# Substitutions in an antibody Fv against an HS6-type ribosomal protein

The target was ribosomal protein HS6-type (S12/L30/L7a) from Clostridia: MADRIYSFLGLATKAGKIVSGEESCERALKKSLVSLVIVAEDASHNTKKKFLDACKFRNVEFRIFGQKDILGKFTGKNIRSVVAILDKSFSKRLVELIDSSVNNGCGGEDIGKD

The starting Fv, with heavy chain (HC) and light chain (LC) each numbered sequentially, was: VH: QVQLQESGPGLVKPSETLSLTCTVSGFSVKNQELHWVRQAPGKGLEWLGVIFGDLGAFYNTPFTSRLTISVDTSKNQFSLKLSSVTAADTAVYYCARLFAFALLHWGQGTLVTVSS VL: EIVLTQSPDFQSVTPKEKVTITCRASQSVDDRLHWYQQKPDQSPKLLIKHATTLESGIPSRFSGSGSGTDFTLTINSLEAEDAATYYCQQGLVLPSTFGQGTKLEIK

Structure prediction before any mutation:
């Protein structure tokens, strides 16, 4: 499931439908160009909170997903805490994939699964 | 199997605080968008508020001064407290989880009656 | 706050007939309009998300249409178990809001 999400992010990047990095995503949000923001799970609390608040103020979808290094890799960068999706169709599919990927998590943190 | 279950006192006296807990299984409350909705007897659904894991909550305007929603990630629970209740707060209270763009997973609901 | 107004408030319908319920938003909600079914003493059940997308496990007789401010829920060939109250909900802006509900009864 996670691999499908990262692969789809790669496709969206090639299609010119993604910006990445905190400053670029902030600028795109201010220009009302963003349909979805994804913040990495290992991003700082301050980064997560900043973008959550910005997205709710601007009525933009917000999800926490992935790791900084992997998000960077699939968006053509080294490390990225934040990516913004500019296309509504890509955003709808990504939200469905992300939310479906967490259904296998147990209530509470799953440490000994198998 | 995703499950949500509301629990708390079914009877609360006027002016006191209504306190409910939603216990969750099949997913972690971490990084989730979790909602409270209520329904007065014979009336429609009323949205109360949402919490985004440990990142904070947003409340419906009439409830901003009385409502607190919180999460306990170690217990995999989230909670509602509504202070200074009156008979108008008598309702069935639901917890619900956003999945994709809509509220797919709901608790069974718990009736809270505000009466002397 | 975005107000959602449903029509009708109630409707008595005959099995196998087509039923149409409307939801009008006070301002555009794009396609972030969702439909729920609620039977007596039960929790709401998601039927349709994003105006037109049928949720998994929901019978194909249910469909949704519309965007912006005007939305429709359609039940083609109504069945007896479809007697319920139906709510629209907008998920675009906080606070989220529900329509006042449409109650369907079977003749």
């Amino acid at each position: 499931m996670a691999d499908r999400i990262y692969s789809f992010l790669g496709l969206a990047t090639k299609a010119g439908k993604i910006v990445s990095g905190e400053e670029s995503c902030e600028r795109a949000l201010k220009k009302s160009l963003v349909s979805l923001v994804i913040v990495a799970e290992d991003a700082s609390h301050n980064t997560k909170k900043k973008f959550l608040d910005a997205c709710k103020f601007r009525n933009v979808e917000f999800r926490i997903f992935g790791q900084k290094d992997i998000l960077g890799k699939f968006t053509g960068k080294n490390i990225r805490s934040v990516v913004a999706i500019l296309d509504k169709s890509f955003s709808k599919r990504l939200v469905e994939l992300i939310d479906s990927s967490v259904n296998n998590g147990c209530g509470g943190e799953d440490i000994g699964k198998d | 199997q995703v499950q949500l279950q509301e629990s708390g006192p079914g009877l609360v006296k006027p002016s006191e605080t209504l306190s409910l807990t939603c216990t969750v299984s099949g997913f972690s409350v971490k990084n989730q968008e979790l909602h409270w909705v209520r329904q007065a007897p014979g009336k429609g659904l009323e949205w109360l508020g949402v919490i985004f894991g440990d990142l904070g909550a947003f409340y419906n305007t009439p409830f901003t001064s009385r409502l607190t929603i919180s999460v306990d990630t170690s217990k995999n629970q989230f909670s509602l407290k509504l202070s200074s209740v009156t008979a108008a707060d008598t309702a069935v209270y639901y917890c619900a989880r956003l999945f994709a763009f809509a509220l797919l997973h709901w608790g069974q609901g718990t009736l809270v009656t505000v009466s002397s | 706050e975005i107000v959602l107004t449903q029509s009708p408030d109630f409707q008595s319908v005959t099995p196998k007939e087509k039923v149409t319920i409307t939801c009008r938003a006070s301002q555009s909600v794009d396609d972030r309009l969702h439909w729920y079914q609620q039977k007596p003493d039960q929790s709401p059940k998601l039927l349709i998300k994003h105006a037109t997308t049928l949720e998994s496990g929901i019978p194909s007789r249910f469909s949704g249409s519309g965007s912006g401010t005007d939305f429709t829920l359609t039940i083609n060939s109504l069945e007896a178990e479809d007697a319920a109250t139906y709510y629209c909900q907008q998920g675009l802006v906080l606070p989220s809001t529900f329509g006042q509900g449409t109650k369907l009864e079977i003749k």

All structures were predicted, and every binding outcome was computed from their interfaces rather than measured.

1. Asparagine in place of HC Phe101 was predicted to be strongly deleterious. In CDR-H3, the phenylalanine had rested against target Glu61, Lys92 and Val95, and without it the Fv could not be placed reliably. A small polar amide was probably a poor partner for the valine and the hydrocarbon stems of the charged residues.

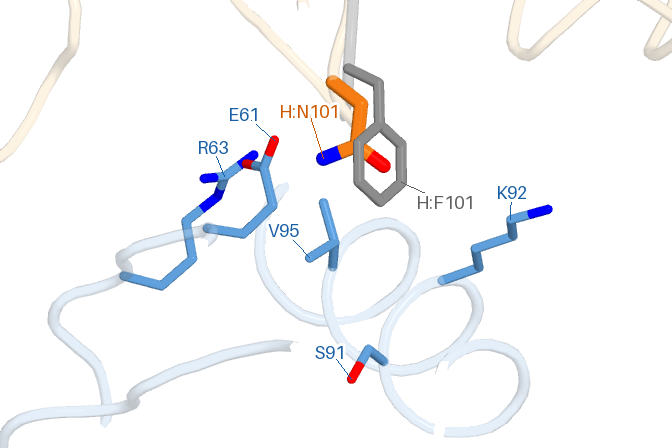
Asparagine (new, orange) in place of HC Phe101 (old, gray), overlaid on the earlier pose with target Glu61, Lys92 and Val95 (blue). Dashes in these pictures mark polar contacts in a single prediction; only those that persist from model to model count as bonds in the text.

2. Glutamate in place of HC Leu98, tyrosine in place of HC Ala100 and aspartate in place of LC His50 made binding far less likely, by the model. The alanine had made backbone hydrogen bonds to target Arg63 and Asp99, the leucine had grazed that arginine, and the histidine had met target Lys92. No dependable pose remained. Crowding or added negative charge could have been responsible.

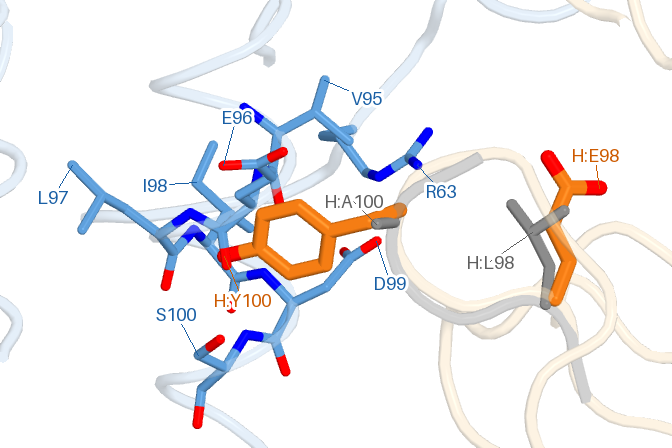
Tyrosine in place of HC Ala100 and glutamate in place of HC Leu98, overlaid on the earlier pose near target Arg63 and Asp99.

3. Serine in place of LC Val93 was predicted to be beneficial, and this candidate replaced the starting design as the incumbent. Both side chains only brushed target Asn59 from CDR-L3, so the contacts did not explain the gain, although a small hydroxyl group is a reasonable neighbor for an amide.

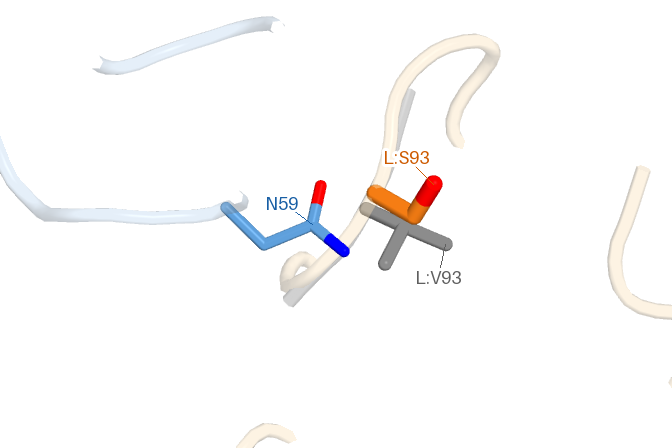
Serine in place of LC Val93, beside target Asn59.

4. With phenylalanine in place of HC Leu55 and glutamate in place of HC Arg97, the candidate was much less likely to bind, by the model. The CDR-H2 leucine had nestled among target His45, Lys48, Leu52 and Phe62, while the arginine had hydrogen-bonded to target Asn103. The pose became uncertain, perhaps through the ring's bulk, the charge reversal or both.

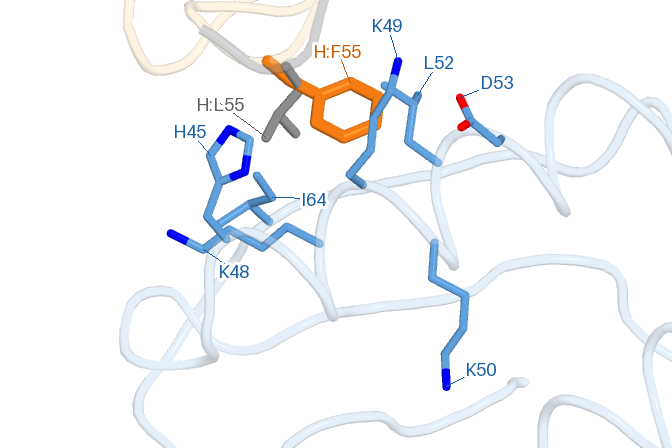
Phenylalanine in place of HC Leu55, overlaid on the earlier pose near target His45, Lys48 and Leu52.

5. Tryptophan in place of HC Phe52, with asparagine in place of LC Arg32, was predicted to be deleterious. The larger ring still covered target Leu52 and Lys56, but HC Phe58 lost its contact with that lysine, and the arginine's salt bridge to target Glu61 disappeared. New packing between HC Phe27 and target Val102 apparently did not compensate.

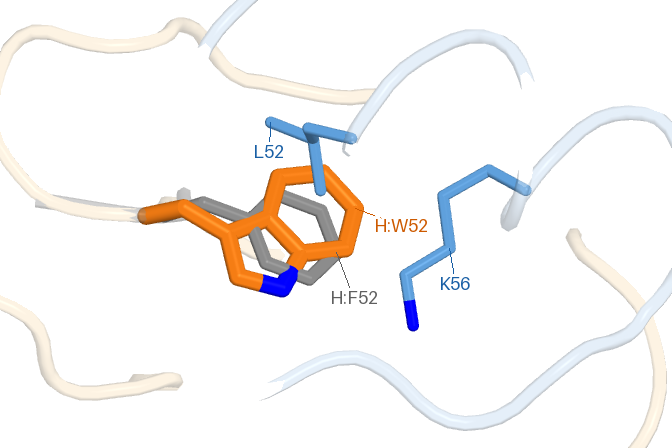
Tryptophan in place of HC Phe52, beside target Leu52 and Lys56.

6. Glutamate in place of HC Phe52, serine in place of HC Leu55 and tyrosine in place of LC Leu94 were together predicted to be highly deleterious. The Fv adopted another pose, with the glutamate against target Ser7 and Phe8, the serine against target Phe8 and Arg93, and the tyrosine against target Leu11 and Lys14. Removing hydrophobic cover from target Leu52 may have undermined the original site.

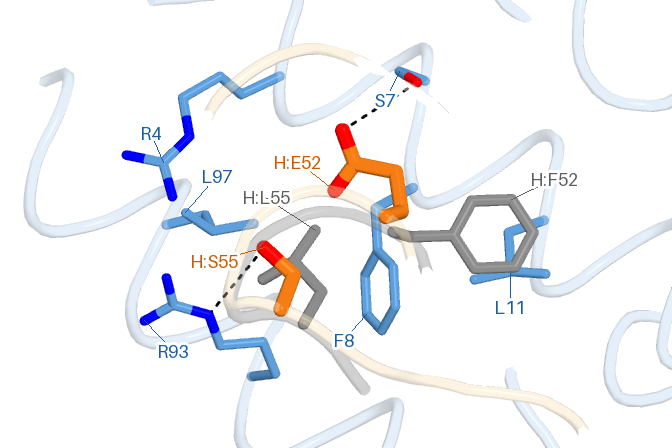
Serine in place of HC Leu55 and glutamate in place of HC Phe52, near target Ser7, Phe8 and Arg93, with the old binder overlaid on the new pose.

7. Threonine in place of LC Ser93 left the Fv far less likely to bind, by the model. The serine had made only glancing contact with target Asn59, yet one added methyl group left no trustworthy pose. The contacts offered no explanation for so large an effect.

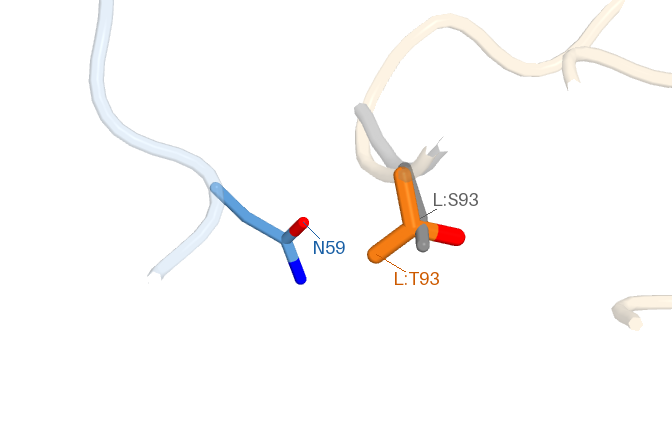
Threonine in place of LC Ser93, overlaid on the earlier pose beside target Asn59.

8. Aspartate in place of HC Gly26, serine in place of HC Gly56 and methionine in place of HC Phe58 were predicted to be severely deleterious as a set. The glycines had lain at the fringe of the interface, and the ring had leaned on target Lys56. No convincing complex emerged. Lost backbone freedom and lost aromatic packing were both plausible causes.

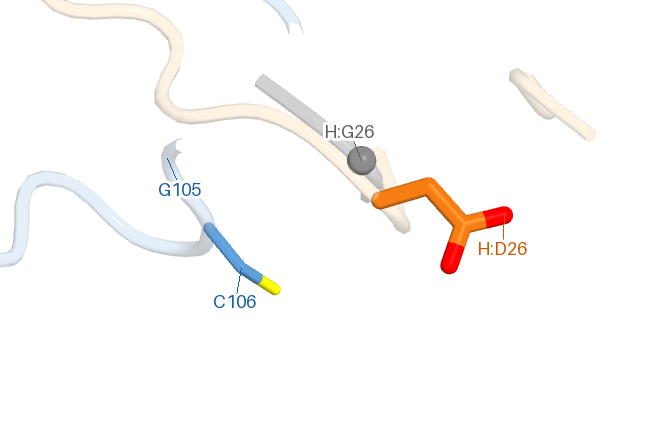
Aspartate in place of HC Gly26, overlaid on the earlier pose near target Gly105 and Cys106.

9. Methionine in place of HC Phe101, histidine in place of LC Arg32 and asparagine in place of LC Leu94 made binding more likely, by the model, and all passed into the incumbent. Methionine preserved the packing against target Glu61, Lys92 and Val95, suggesting that this patch did not require a ring. HC Phe27 gained contact with target Val102, but the salt bridge to target Glu61 vanished and LC Asn94 scarcely reached target Lys56. No single substitution could be credited.

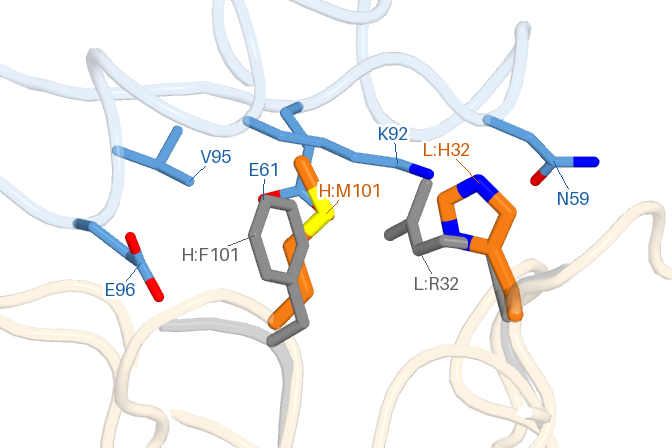
Methionine in place of HC Phe101 and histidine in place of LC Arg32, with target Glu61, Lys92 and Val95.

10. Valine in place of HC Leu55, with leucine in place of LC Asn94, was predicted to be beneficial, and both were carried forward. Valine gave up target His45 and Phe62 and sat against target Lys48, Lys49 and Leu52, while the restored leucine again met target Lys56. This nonpolar fit may have outweighed a cost at HC Glu33, which lost its salt bridge to that lysine and lay near the like-charged target Glu61.

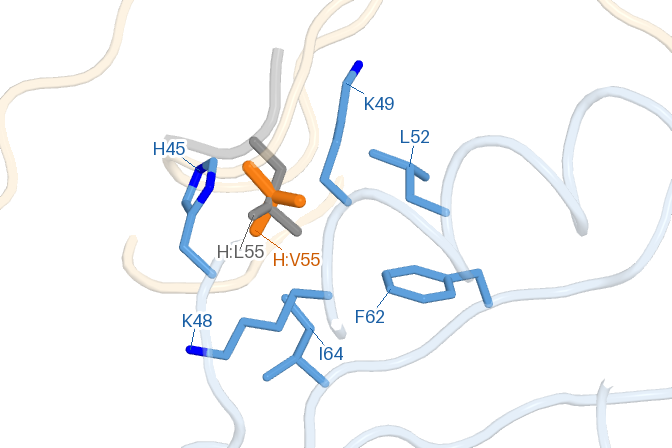
Valine in place of HC Leu55, among target Lys48, Lys49 and Leu52.

11. Glutamine in place of HC Gly56 gave a candidate less likely to bind, by the model. Glycine had only skimmed target Lys49 and Leu52, whereas glutamine hydrogen-bonded to the lysine, so the contacts alone did not account for the decline. The loop may have depended on a backbone shape that glycine adopts more easily.

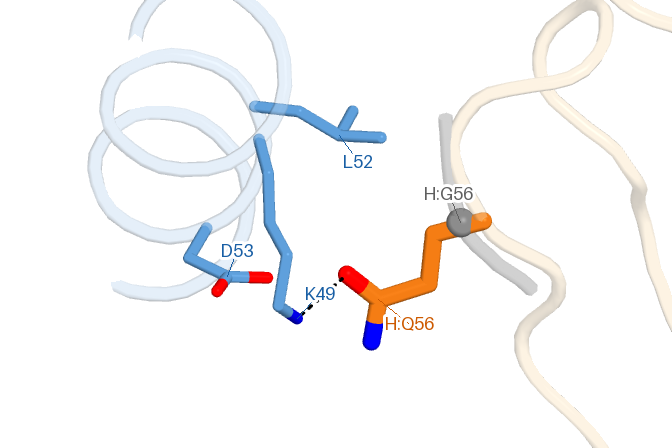
Glutamine in place of HC Gly56, near target Lys49, Leu52 and Asp53.

12. Tryptophan in place of HC Arg97 was predicted to be neutral, and the incumbent kept its arginine. Hydrogen bonds to target Asn103 and the backbone of target Asp99 gave way to ring packing against target Val102 and Asn103. The two kinds of interaction seemed to be of similar worth here.

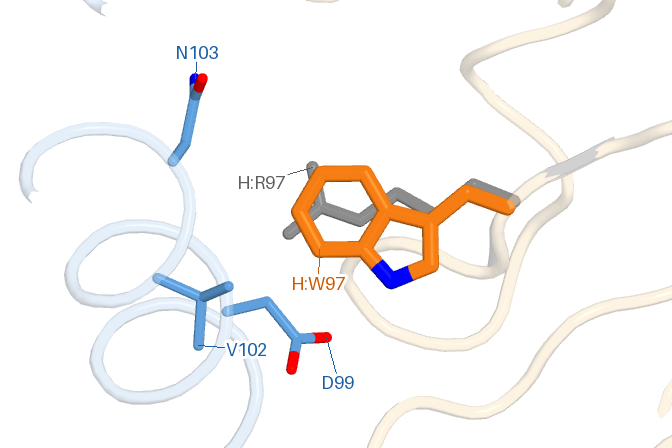
Tryptophan in place of HC Arg97, near target Asp99, Val102 and Asn103.

13. Glutamine in place of HC Phe99 made the Fv much less likely to bind, by the model. The ring had spanned target Asp99 and Ser100, but glutamine retained only the aspartate. HC Arg97 also lost its bond to that aspartate's backbone, and HC Ala100 its packing against target Glu96. The ring therefore appeared to brace neighboring parts of CDR-H3.

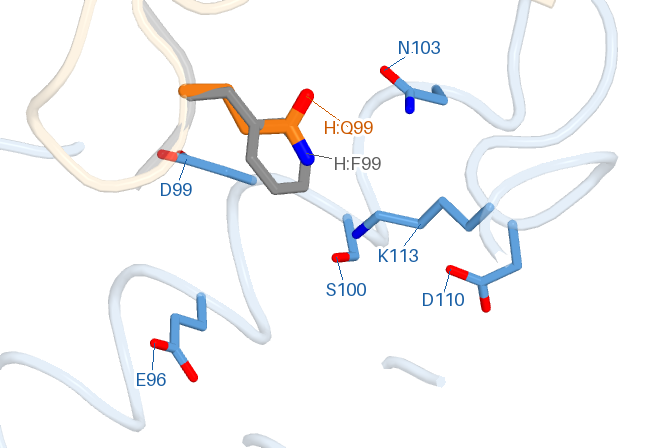
Glutamine in place of HC Phe99, near target Glu96, Asp99 and Ser100.

14. The combination of isoleucine in place of HC Val55, tryptophan in place of HC Phe58 and threonine in place of LC Ser93 was predicted to be deleterious. Each larger residue kept its predecessor's partners, including a hydrogen bond to target Asn59 that the serine had by then acquired. HC Glu33 regained its salt bridge to target Lys56, while HC Phe52 left that lysine for target Phe62 and Ile64. Added bulk may have disturbed the fit, but the contacts gave no clear cause.

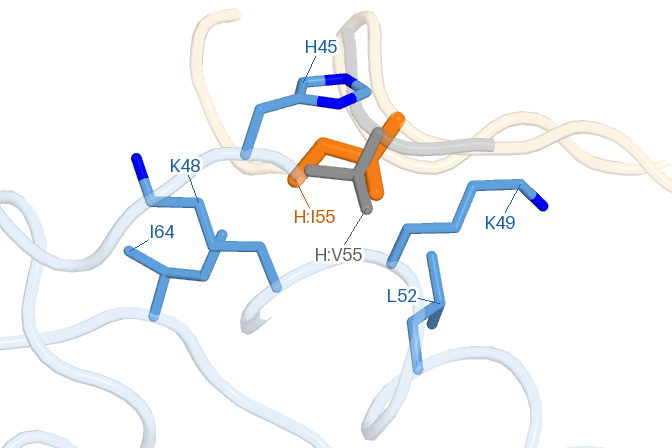
Isoleucine in place of HC Val55, among target Lys48, Lys49 and Leu52.

15. Phenylalanine in place of HC Leu98 and tyrosine in place of HC Phe99 were jointly predicted to be strongly deleterious. The leucine had lightly touched target Glu61, Arg63 and Asp99, beside the ring lying on target Asp99 and Ser100. No reliable arrangement was found, possibly because this stretch of CDR-H3 had little spare room.

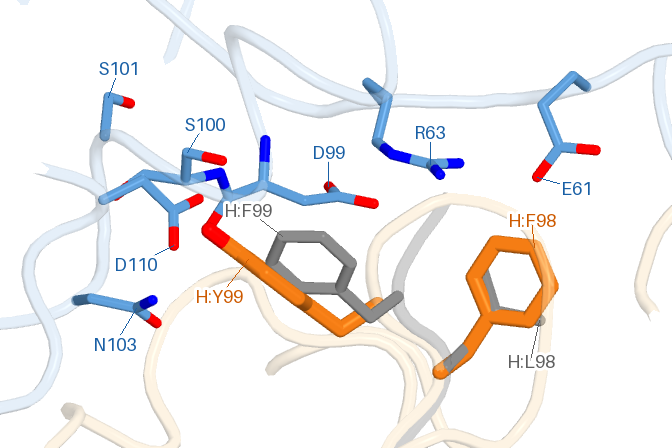
Tyrosine in place of HC Phe99 and phenylalanine in place of HC Leu98, overlaid on the earlier pose near target Arg63, Asp99 and Ser100.

16. With tyrosine in place of HC Val55 and histidine in place of LC Leu92, binding was far less likely, by the model. The valine had fitted against target Lys48, Lys49 and Leu52, and the leucine against target Asn59. As in candidate 4, a ring at HC position 55 accompanied an unresolved pose, though neither candidate isolated its effect.

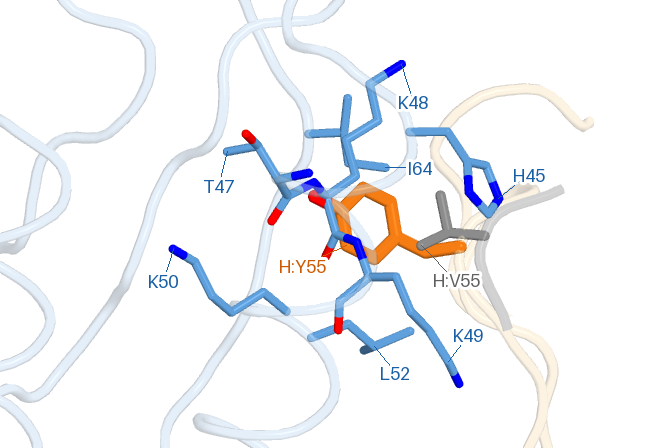
Tyrosine in place of HC Val55, overlaid on the earlier pose near target Lys48, Lys49 and Leu52.

17. Valine in place of HC Ser28 was predicted to be neutral and was not retained. Either side chain made only marginal contact with target Val102, so this CDR-H1 position was probably too peripheral for the change in polarity to matter.

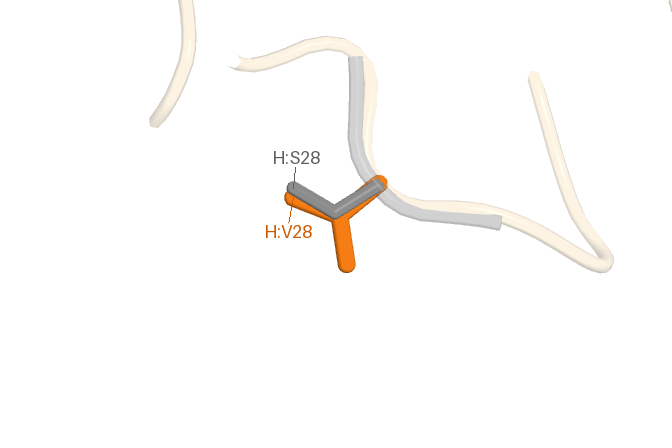
Valine in place of HC Ser28, with no target residue near enough to draw.

18. Glycine in place of HC Met101, arginine in place of LC His32 and serine in place of LC Thr52 were predicted to be deleterious, and the incumbent stood. Glycine surrendered the packing against target Glu61, Lys92 and Val95, which seemed the likeliest cause. The returning arginine did not rebuild its salt bridge, and LC position 52 made no lasting contact with either side chain.

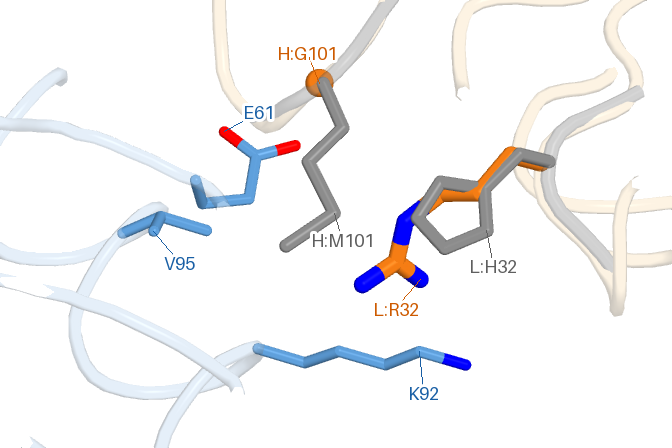
Glycine in place of HC Met101 and arginine in place of LC His32, with target Glu61, Lys92 and Val95.

Candidate 10 was the best overall and was far more likely to bind than the starting design, by the model. It carried valine in place of HC Leu55, methionine in place of HC Phe101, histidine in place of LC Arg32 and serine in place of LC Val93.

Its sequence was: VH: QVQLQESGPGLVKPSETLSLTCTVSGFSVKNQELHWVRQAPGKGLEWLGVIFGDVGAFYNTPFTSRLTISVDTSKNQFSLKLSSVTAADTAVYYCARLFAMALLHWGQGTLVTVSS VL: EIVLTQSPDFQSVTPKEKVTITCRASQSVDDHLHWYQQKPDQSPKLLIKHATTLESGIPSRFSGSGSGTDFTLTINSLEAEDAATYYCQQGLSLPSTFGQGTKLEIK

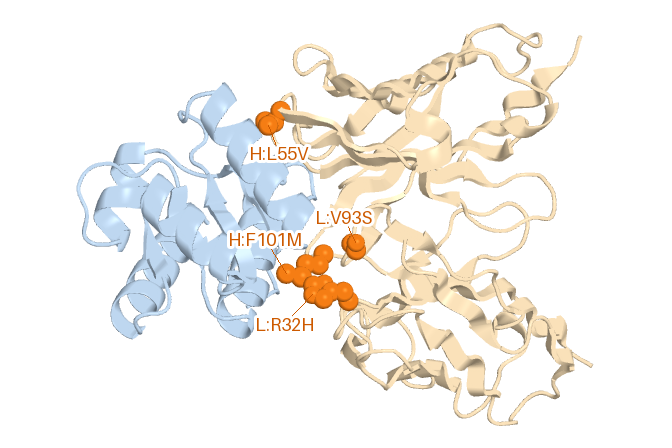
The whole final complex, with the target pale blue, the binder pale orange and side chains that differ from the start as orange spheres.

The predictions favored nonpolar cover over two helical stretches of the target. Along target Lys48 to Lys56, this came from a compact HC Val55, the rings of HC Phe52 and Phe58, and LC Leu94. Along target Lys92 to Ser100, it came from HC Phe99, a small HC Ala100, and methionine or phenylalanine at HC position 101. Polar contacts completed the interface: LC Asp31 paired with target Lys92, LC Ser93 bonded to target Asn59, and HC Arg97 reached target Asn103, where tryptophan served about equally. A salt bridge to target Glu61 was dispensable.

The predictions disfavored polar amides at HC positions 99 and 101, glutamine in place of HC Gly56, and valine or threonine at LC position 93. Less certainly, since these came with other substitutions, they also disfavored rings at HC position 55 and extra bulk at HC positions 52, 58 and 98 to 100.